User: The target is a UPF0033 domain-containing protein from Moraxella: MPHTLFDSVDTAEQSLLEQALTQAVATHGLDMATVSHFFDARHLPCPMPLLKAKLTLRLVADGHALYLIATDKNSQHDLVAFCQKNGHSVHAWQSGQDDAMLYHFLIFKSSSNQSQPKHFYKFYQA
The starting minibinder is: SRELIRQFEALAARLTPDQRRDFRAQFMRLFSEYMDFRRRKARAGDSEEGRRLQQLIEDVEETFEIFFGRIRRVIQ

Here is the predicted structure of the unmutated complex.
Amino acid sequence: MPHTLFDSVDTAEQSLLEQALTQAVATHGLDMATVSHFFDARHLPCPMPLLKAKLTLRLVADGHALYLIATDKNSQHDLVAFCQKNGHSVHAWQSGQDDAMLYHFLIFKSSSNQSQPKHFYKFYQA
Amino acid sequence: SRELIRQFEALAARLTPDQRRDFRAQFMRLFSEYMDFRRRKARAGDSEEGRRLQQLIEDVEETFEIFFGRIRRVIQ
């Protein structure tokens, strides 16, 4: 388990992010050990969270995942469209409310397999 | 780079003024990164830094494709 996943964030926020990720992993029957990278895109306006996701995914091994958080609402379209185009699985959810909405993405890097285009994602409030 | 501007302006002509303002801001952020990577790539040549910058340029190009796709969906 990568205990350094959230080193870039403040200790209090680490606990909140760990809890959110653990719940998403449990909810979807996933393996926490596959989540190898995290990127905090909260202060990046669109379309920059998408660009950063693409760059970070170059570091992620096939079958492993990137956890990304963002505050710009267009990130859901951008990241879901990117994952659909590249055959990556994505779980997307929101937390918070009003002007403090947080968008979460758990992106599994797929091999170059040209599988069916039906990417799955779930929209739910954590 | 002239082609990206032409593509954006053709789509933008079909948007409302508020949509056009918002999408133009997004375009300019991405275009600024694109041009910066291209200038740095030109200075770096065939070095390892140049090859790394070429990968970044390609990432930005795909990002434009997804961005334009979002605009087209809004126009419909």
What is the site like?

Reply: The target offers a loop, P45, C46 and P47, and hydrophobic helical residues including M48, L50, L51, L55 and F82. Its charged groups include K54, R58, D78 and K85. The binder meets them with helices 2 and 3. All structures and binding outcomes here are computed predictions, not measurements.

User: What does L56->A do in binder helix 3?

Reply: It scores far above the start and becomes the reference, the design that further mutations build on. Leucine rests against target L55, which alanine only grazes, and binder L30 loses contact with target P47. These lost contacts do not explain the gain.

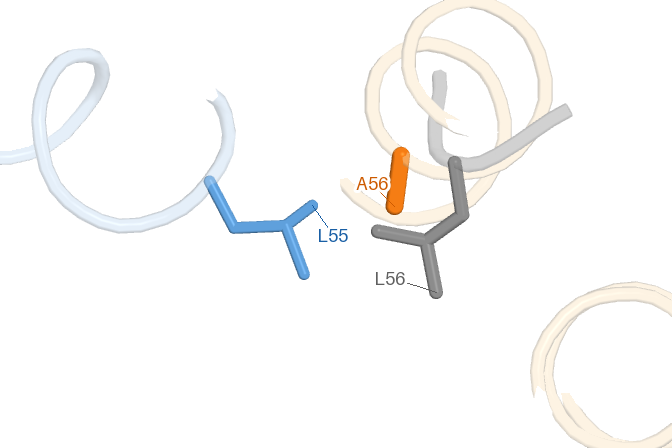
L56->A beside target L55, with the old side chain gray, the new one orange and target residues blue. In every panel, a dashed line is a polar contact in that particular model; only those that persist from model to model count as bonds in the text.

User: And E33->A, in helix 2?

Reply: Predicted binding is essentially unchanged, so E33 stays. Alanine gives up a salt bridge to target K52 and most contact with M48 and L51. Binder Q26, R29 and L30 gain contacts with the target loop while F37, T63 and F67 lose contacts, so the changes may cancel.

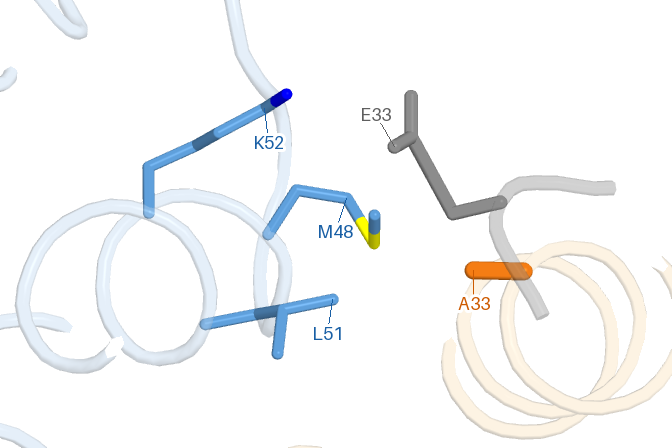
E33->A with target M48, L51 and K52.

User: What about A56->M?

Reply: This mutant scores level with the reference, which keeps alanine. Methionine restores packing against target L55 without leucine's penalty, suggesting that leucine's branched shape matters more than its size.

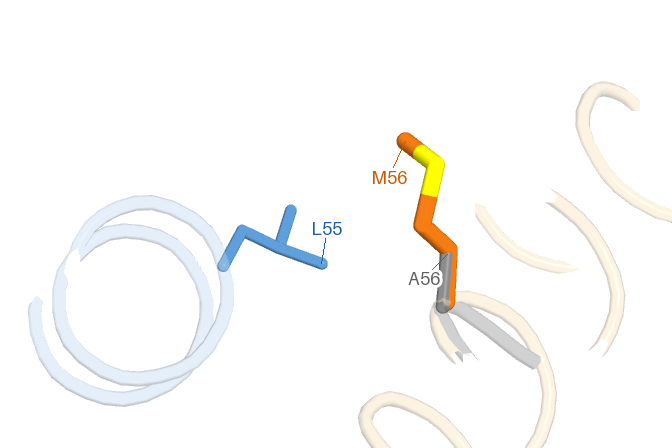
A56->M beside target L55.

User: How does Q26->W fare in helix 2?

Reply: The calculation strongly disfavors it. Glutamine lies against target C46, whereas tryptophan meets P45. The bulky ring may fit this loop poorly.

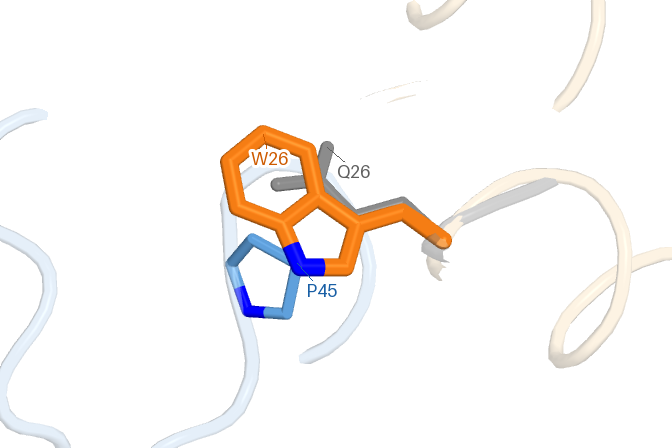
Q26->W near target P45, with the old binder overlaid on the new pose.

User: Suppose L30->R and E33->A come together in helix 2?

Reply: Predicted binding is greatly reduced. Binder position 30 trades target M48 for P47 and a salt bridge to D78, A33 has no stable contact, and the binder shifts. Since E33->A alone is neutral on this reference, arginine is the likely cause, despite its new charge pair.

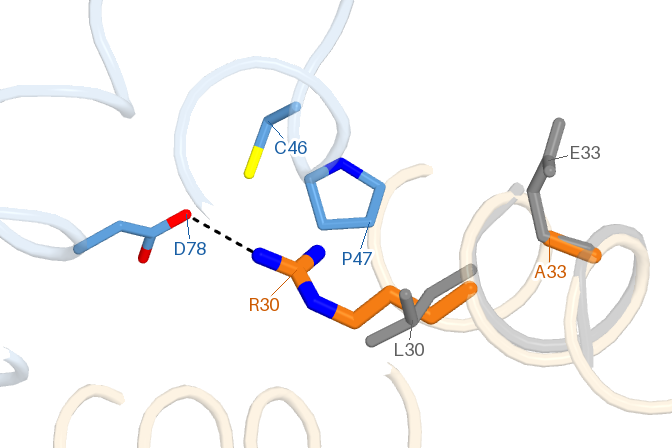
L30->R and E33->A with target C46, P47 and D78, the old binder overlaid on the new pose.

User: And L30->G with E33->K?

Reply: The pair scores far below the reference. Glycine loses leucine's contact with target M48 and only brushes P47. Lysine retains target L51 but loses M48 and the K52 salt bridge. Lost packing, a more flexible helix or the reversed charge could each contribute, and neither mutation is isolated.

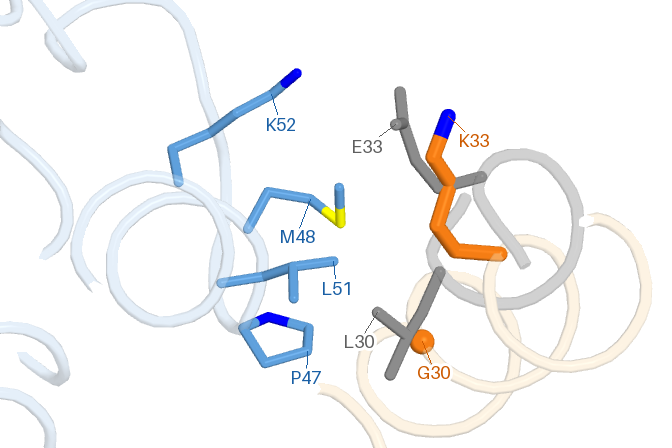
L30->G and E33->K with target P47, M48, L51 and K52.

User: What happens with D59->L in helix 3?

Reply: It is heavily disfavored. Leucine touches target K54, L55 and R58 just as aspartate does, but cannot form the salt bridge to R58. The negative charge therefore seems to be what counts beside these basic residues.

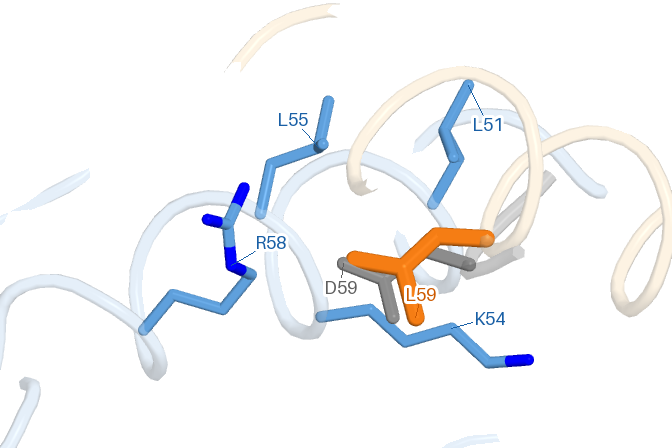
D59->L among target L51, K54, L55 and R58.

User: And E62->D, a turn along that helix?

Reply: The calculation has no real preference, and E62 is retained. Both acids pair with target K54, so a shorter side chain appears tolerable when the charge survives.

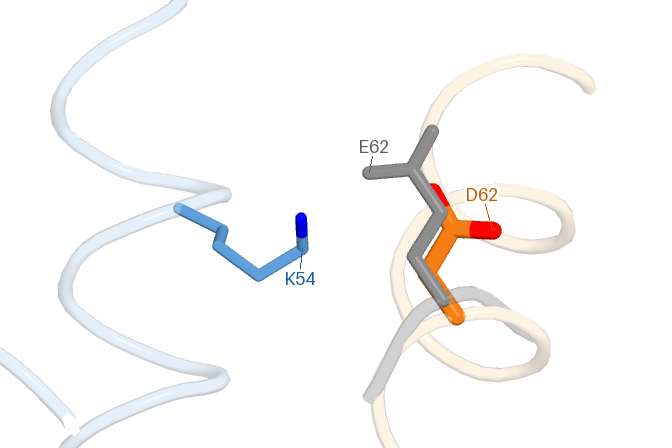
E62->D beside target K54.

User: How about Q55->Y with V60->I, both in helix 3?

Reply: Together they sharply reduce predicted binding. Binder position 55 still lies against target R58 and position 60 against target L51, while binder L30 regains target P47. The contacts show no clear cause, though either larger side chain might crowd the interface.

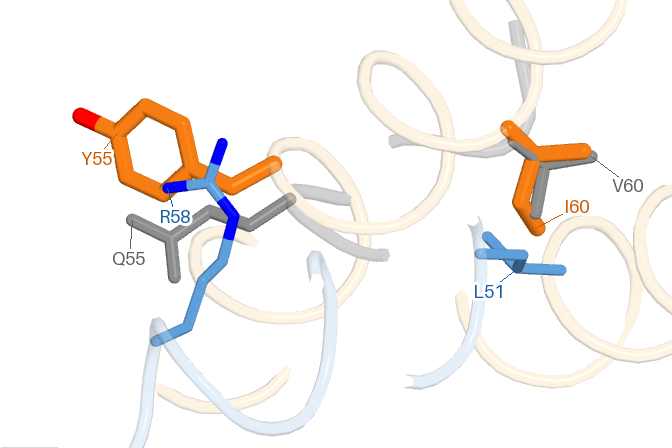
Q55->Y and V60->I with target L51 and R58.

User: What does R29->E do in helix 2?

Reply: This mutant falls far below the reference. Both side chains contact target P45 and M48, so the contacts leave the drop unexplained. Arginine's charge or longer reach may matter.

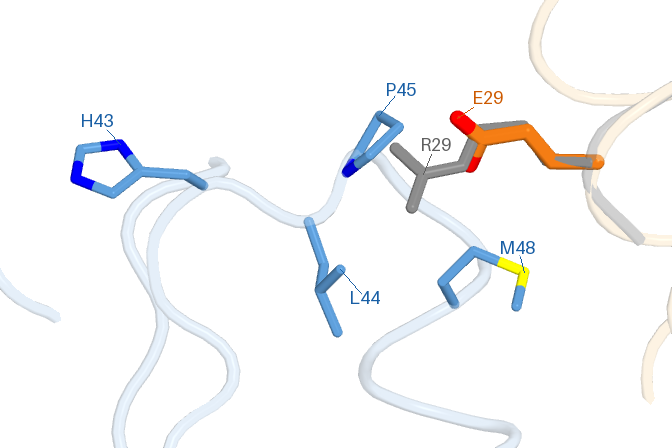
R29->E with target H43, L44, P45 and M48.

User: And F37->L, farther along helix 2?

Reply: Predicted binding is much reduced. Phenylalanine reaches target L55, whereas leucine finds no lasting partner, and binder E33 also loses target M48. Being hydrophobic is apparently insufficient here without the ring's reach.

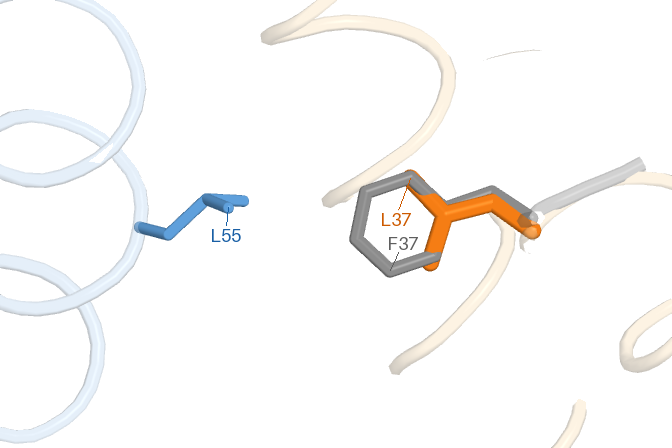
F37->L near target L55.

User: What about R70->Y in helix 3?

Reply: It is strongly disfavored by the calculation. Tyrosine preserves the contact with target N74 but loses the salt bridge to D78, which suggests that this acidic spot needs a positive partner.

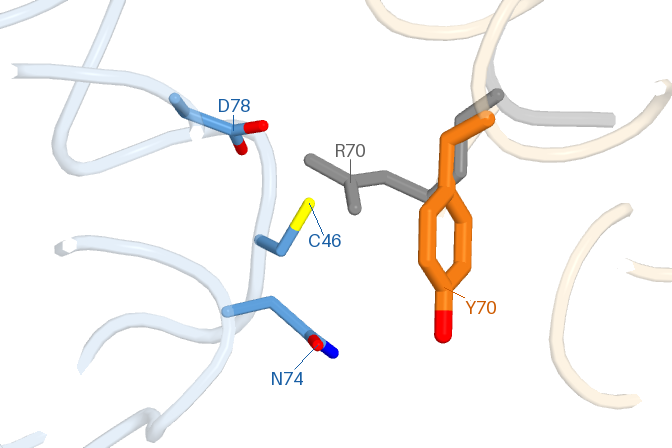
R70->Y with target C46, N74 and D78.

User: And E62->K combined with R70->P?

Reply: That mutant scores far below the reference. Its placement on the target is too uncertain to describe new contacts. The original residues form salt bridges to target K54 and D78. Lysine would face a like charge and proline could distort helix 3, but their effects cannot be separated.

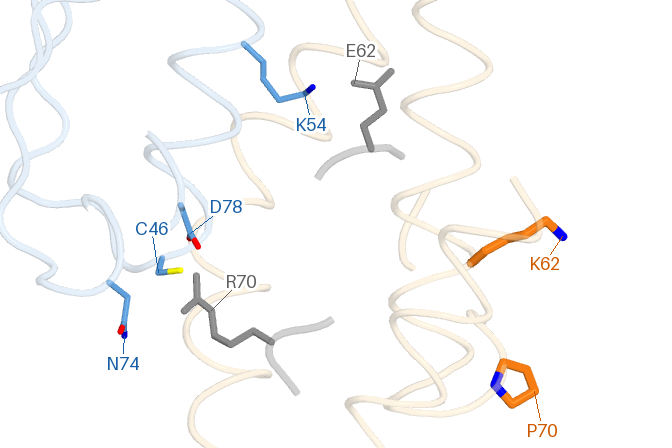
E62->K and R70->P overlaid on the earlier design's pose, with target C46, K54, N74 and D78.

User: How does Q55->L with V60->A compare?

Reply: Predicted binding is improved, and both mutations join A56 in the new reference. Binder L55 lies against target R58, as glutamine does. A60 only skims target L51, and binder E33 loses its contact there. Leucine may suit the hydrocarbon stretch of the arginine, or alanine may ease crowding. Either would fit the result for tyrosine and isoleucine, but neither mutation can take the credit alone.

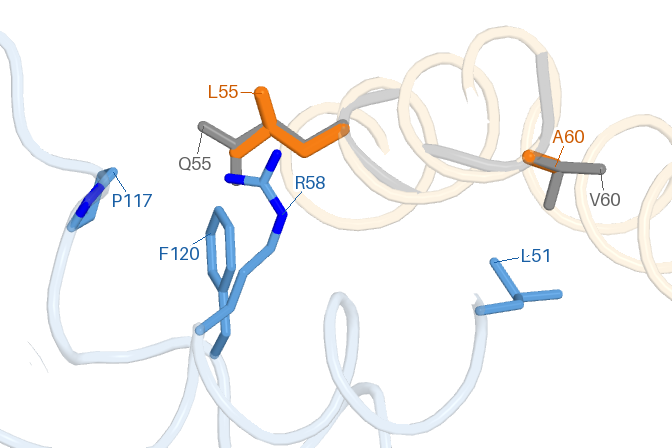
Q55->L and V60->A with target L51, R58, P117 and F120, the old binder overlaid on the new pose.

User: What does E33->A do on this reference?

Reply: Here it is favored, and it is carried forward. The salt bridge to target K52 disappears, and alanine scarcely reaches M48 or L51. The binder shifts: its Q26 gains target P47, and its R29 gains P45 and a hydrogen bond to the C46 backbone. Binder L30, F37 and F67 lose contact with target M48, L55 and P47, respectively. The same mutation is neutral alongside binder Q55 and V60, so its value appears to depend on the surrounding side chains.

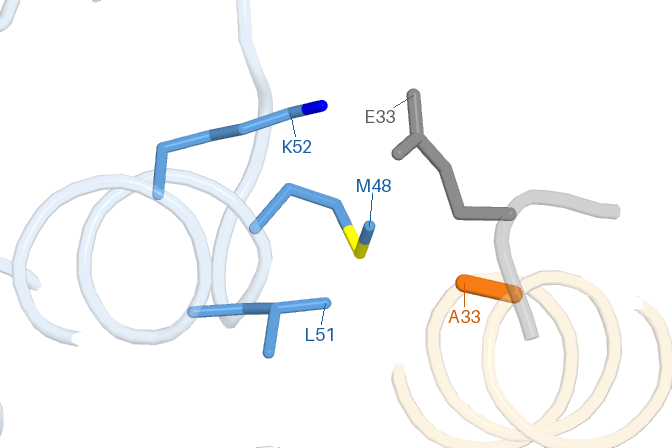
E33->A beside target M48, L51 and K52.

User: And E65->K in helix 3?

Reply: It scores below the reference, so E65 stays. A salt bridge to target K85 gives way to neighboring positive charges, and binder T63 loses target P47. Repulsion is a plausible cause.

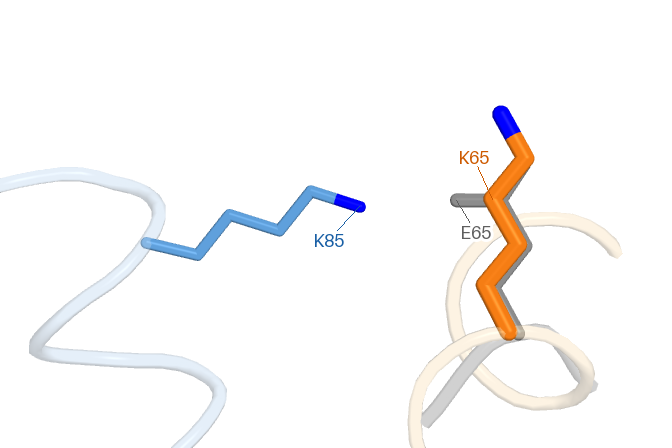
E65->K beside target K85.

User: Which design ranks highest overall?

Reply: The one carrying E33->A, Q55->L, L56->A and V60->A, which scores far above the start and has a confidently predicted interface.
Its sequence is: SRELIRQFEALAARLTPDQRRDFRAQFMRLFSAYMDFRRRKARAGDSEEGRRLQLAIEDAEETFEIFFGRIRRVIQ

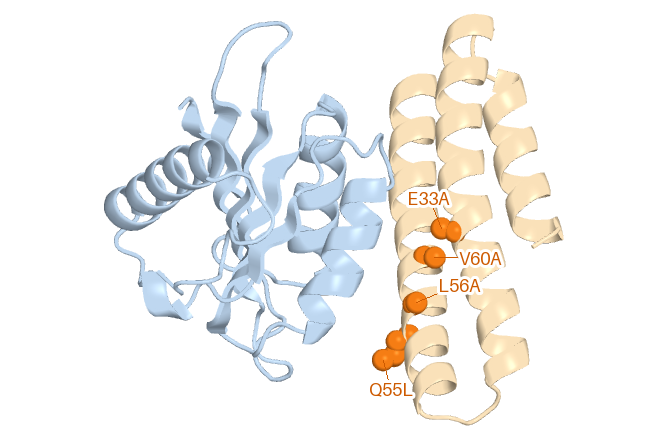
The whole final complex, with the target pale blue, the binder pale orange and side chains that differ from the start as orange spheres.

User: What does this target want from a binder?

Reply: The predictions favor complementary charges along binder helix 3: acids at 59, 62 and 65 facing target K54, R58 and K85, and arginine at 70 facing D78. Either acid serves at 62. Between these charges, binder T63 and I66 cover target L50, with I66 also reaching F82, though no mutant tests them.

On helix 2, they favor Q26, R29 and L30 against the target loop, and the aromatic F37, which ends up against target L51. Alanine or methionine is preferred to leucine at binder position 56. Leucine at 55 and alanine at 60 are favored as a pair, and with them, alanine at 33.

The calculation argues against removing the charge at 59 or 70, reversing it at 29 or 65, and placing tryptophan at 26 or leucine at 37. It also disfavors the combinations that put arginine or glycine at 30, tyrosine at 55 with isoleucine at 60, or lysine at 62 with proline at 70.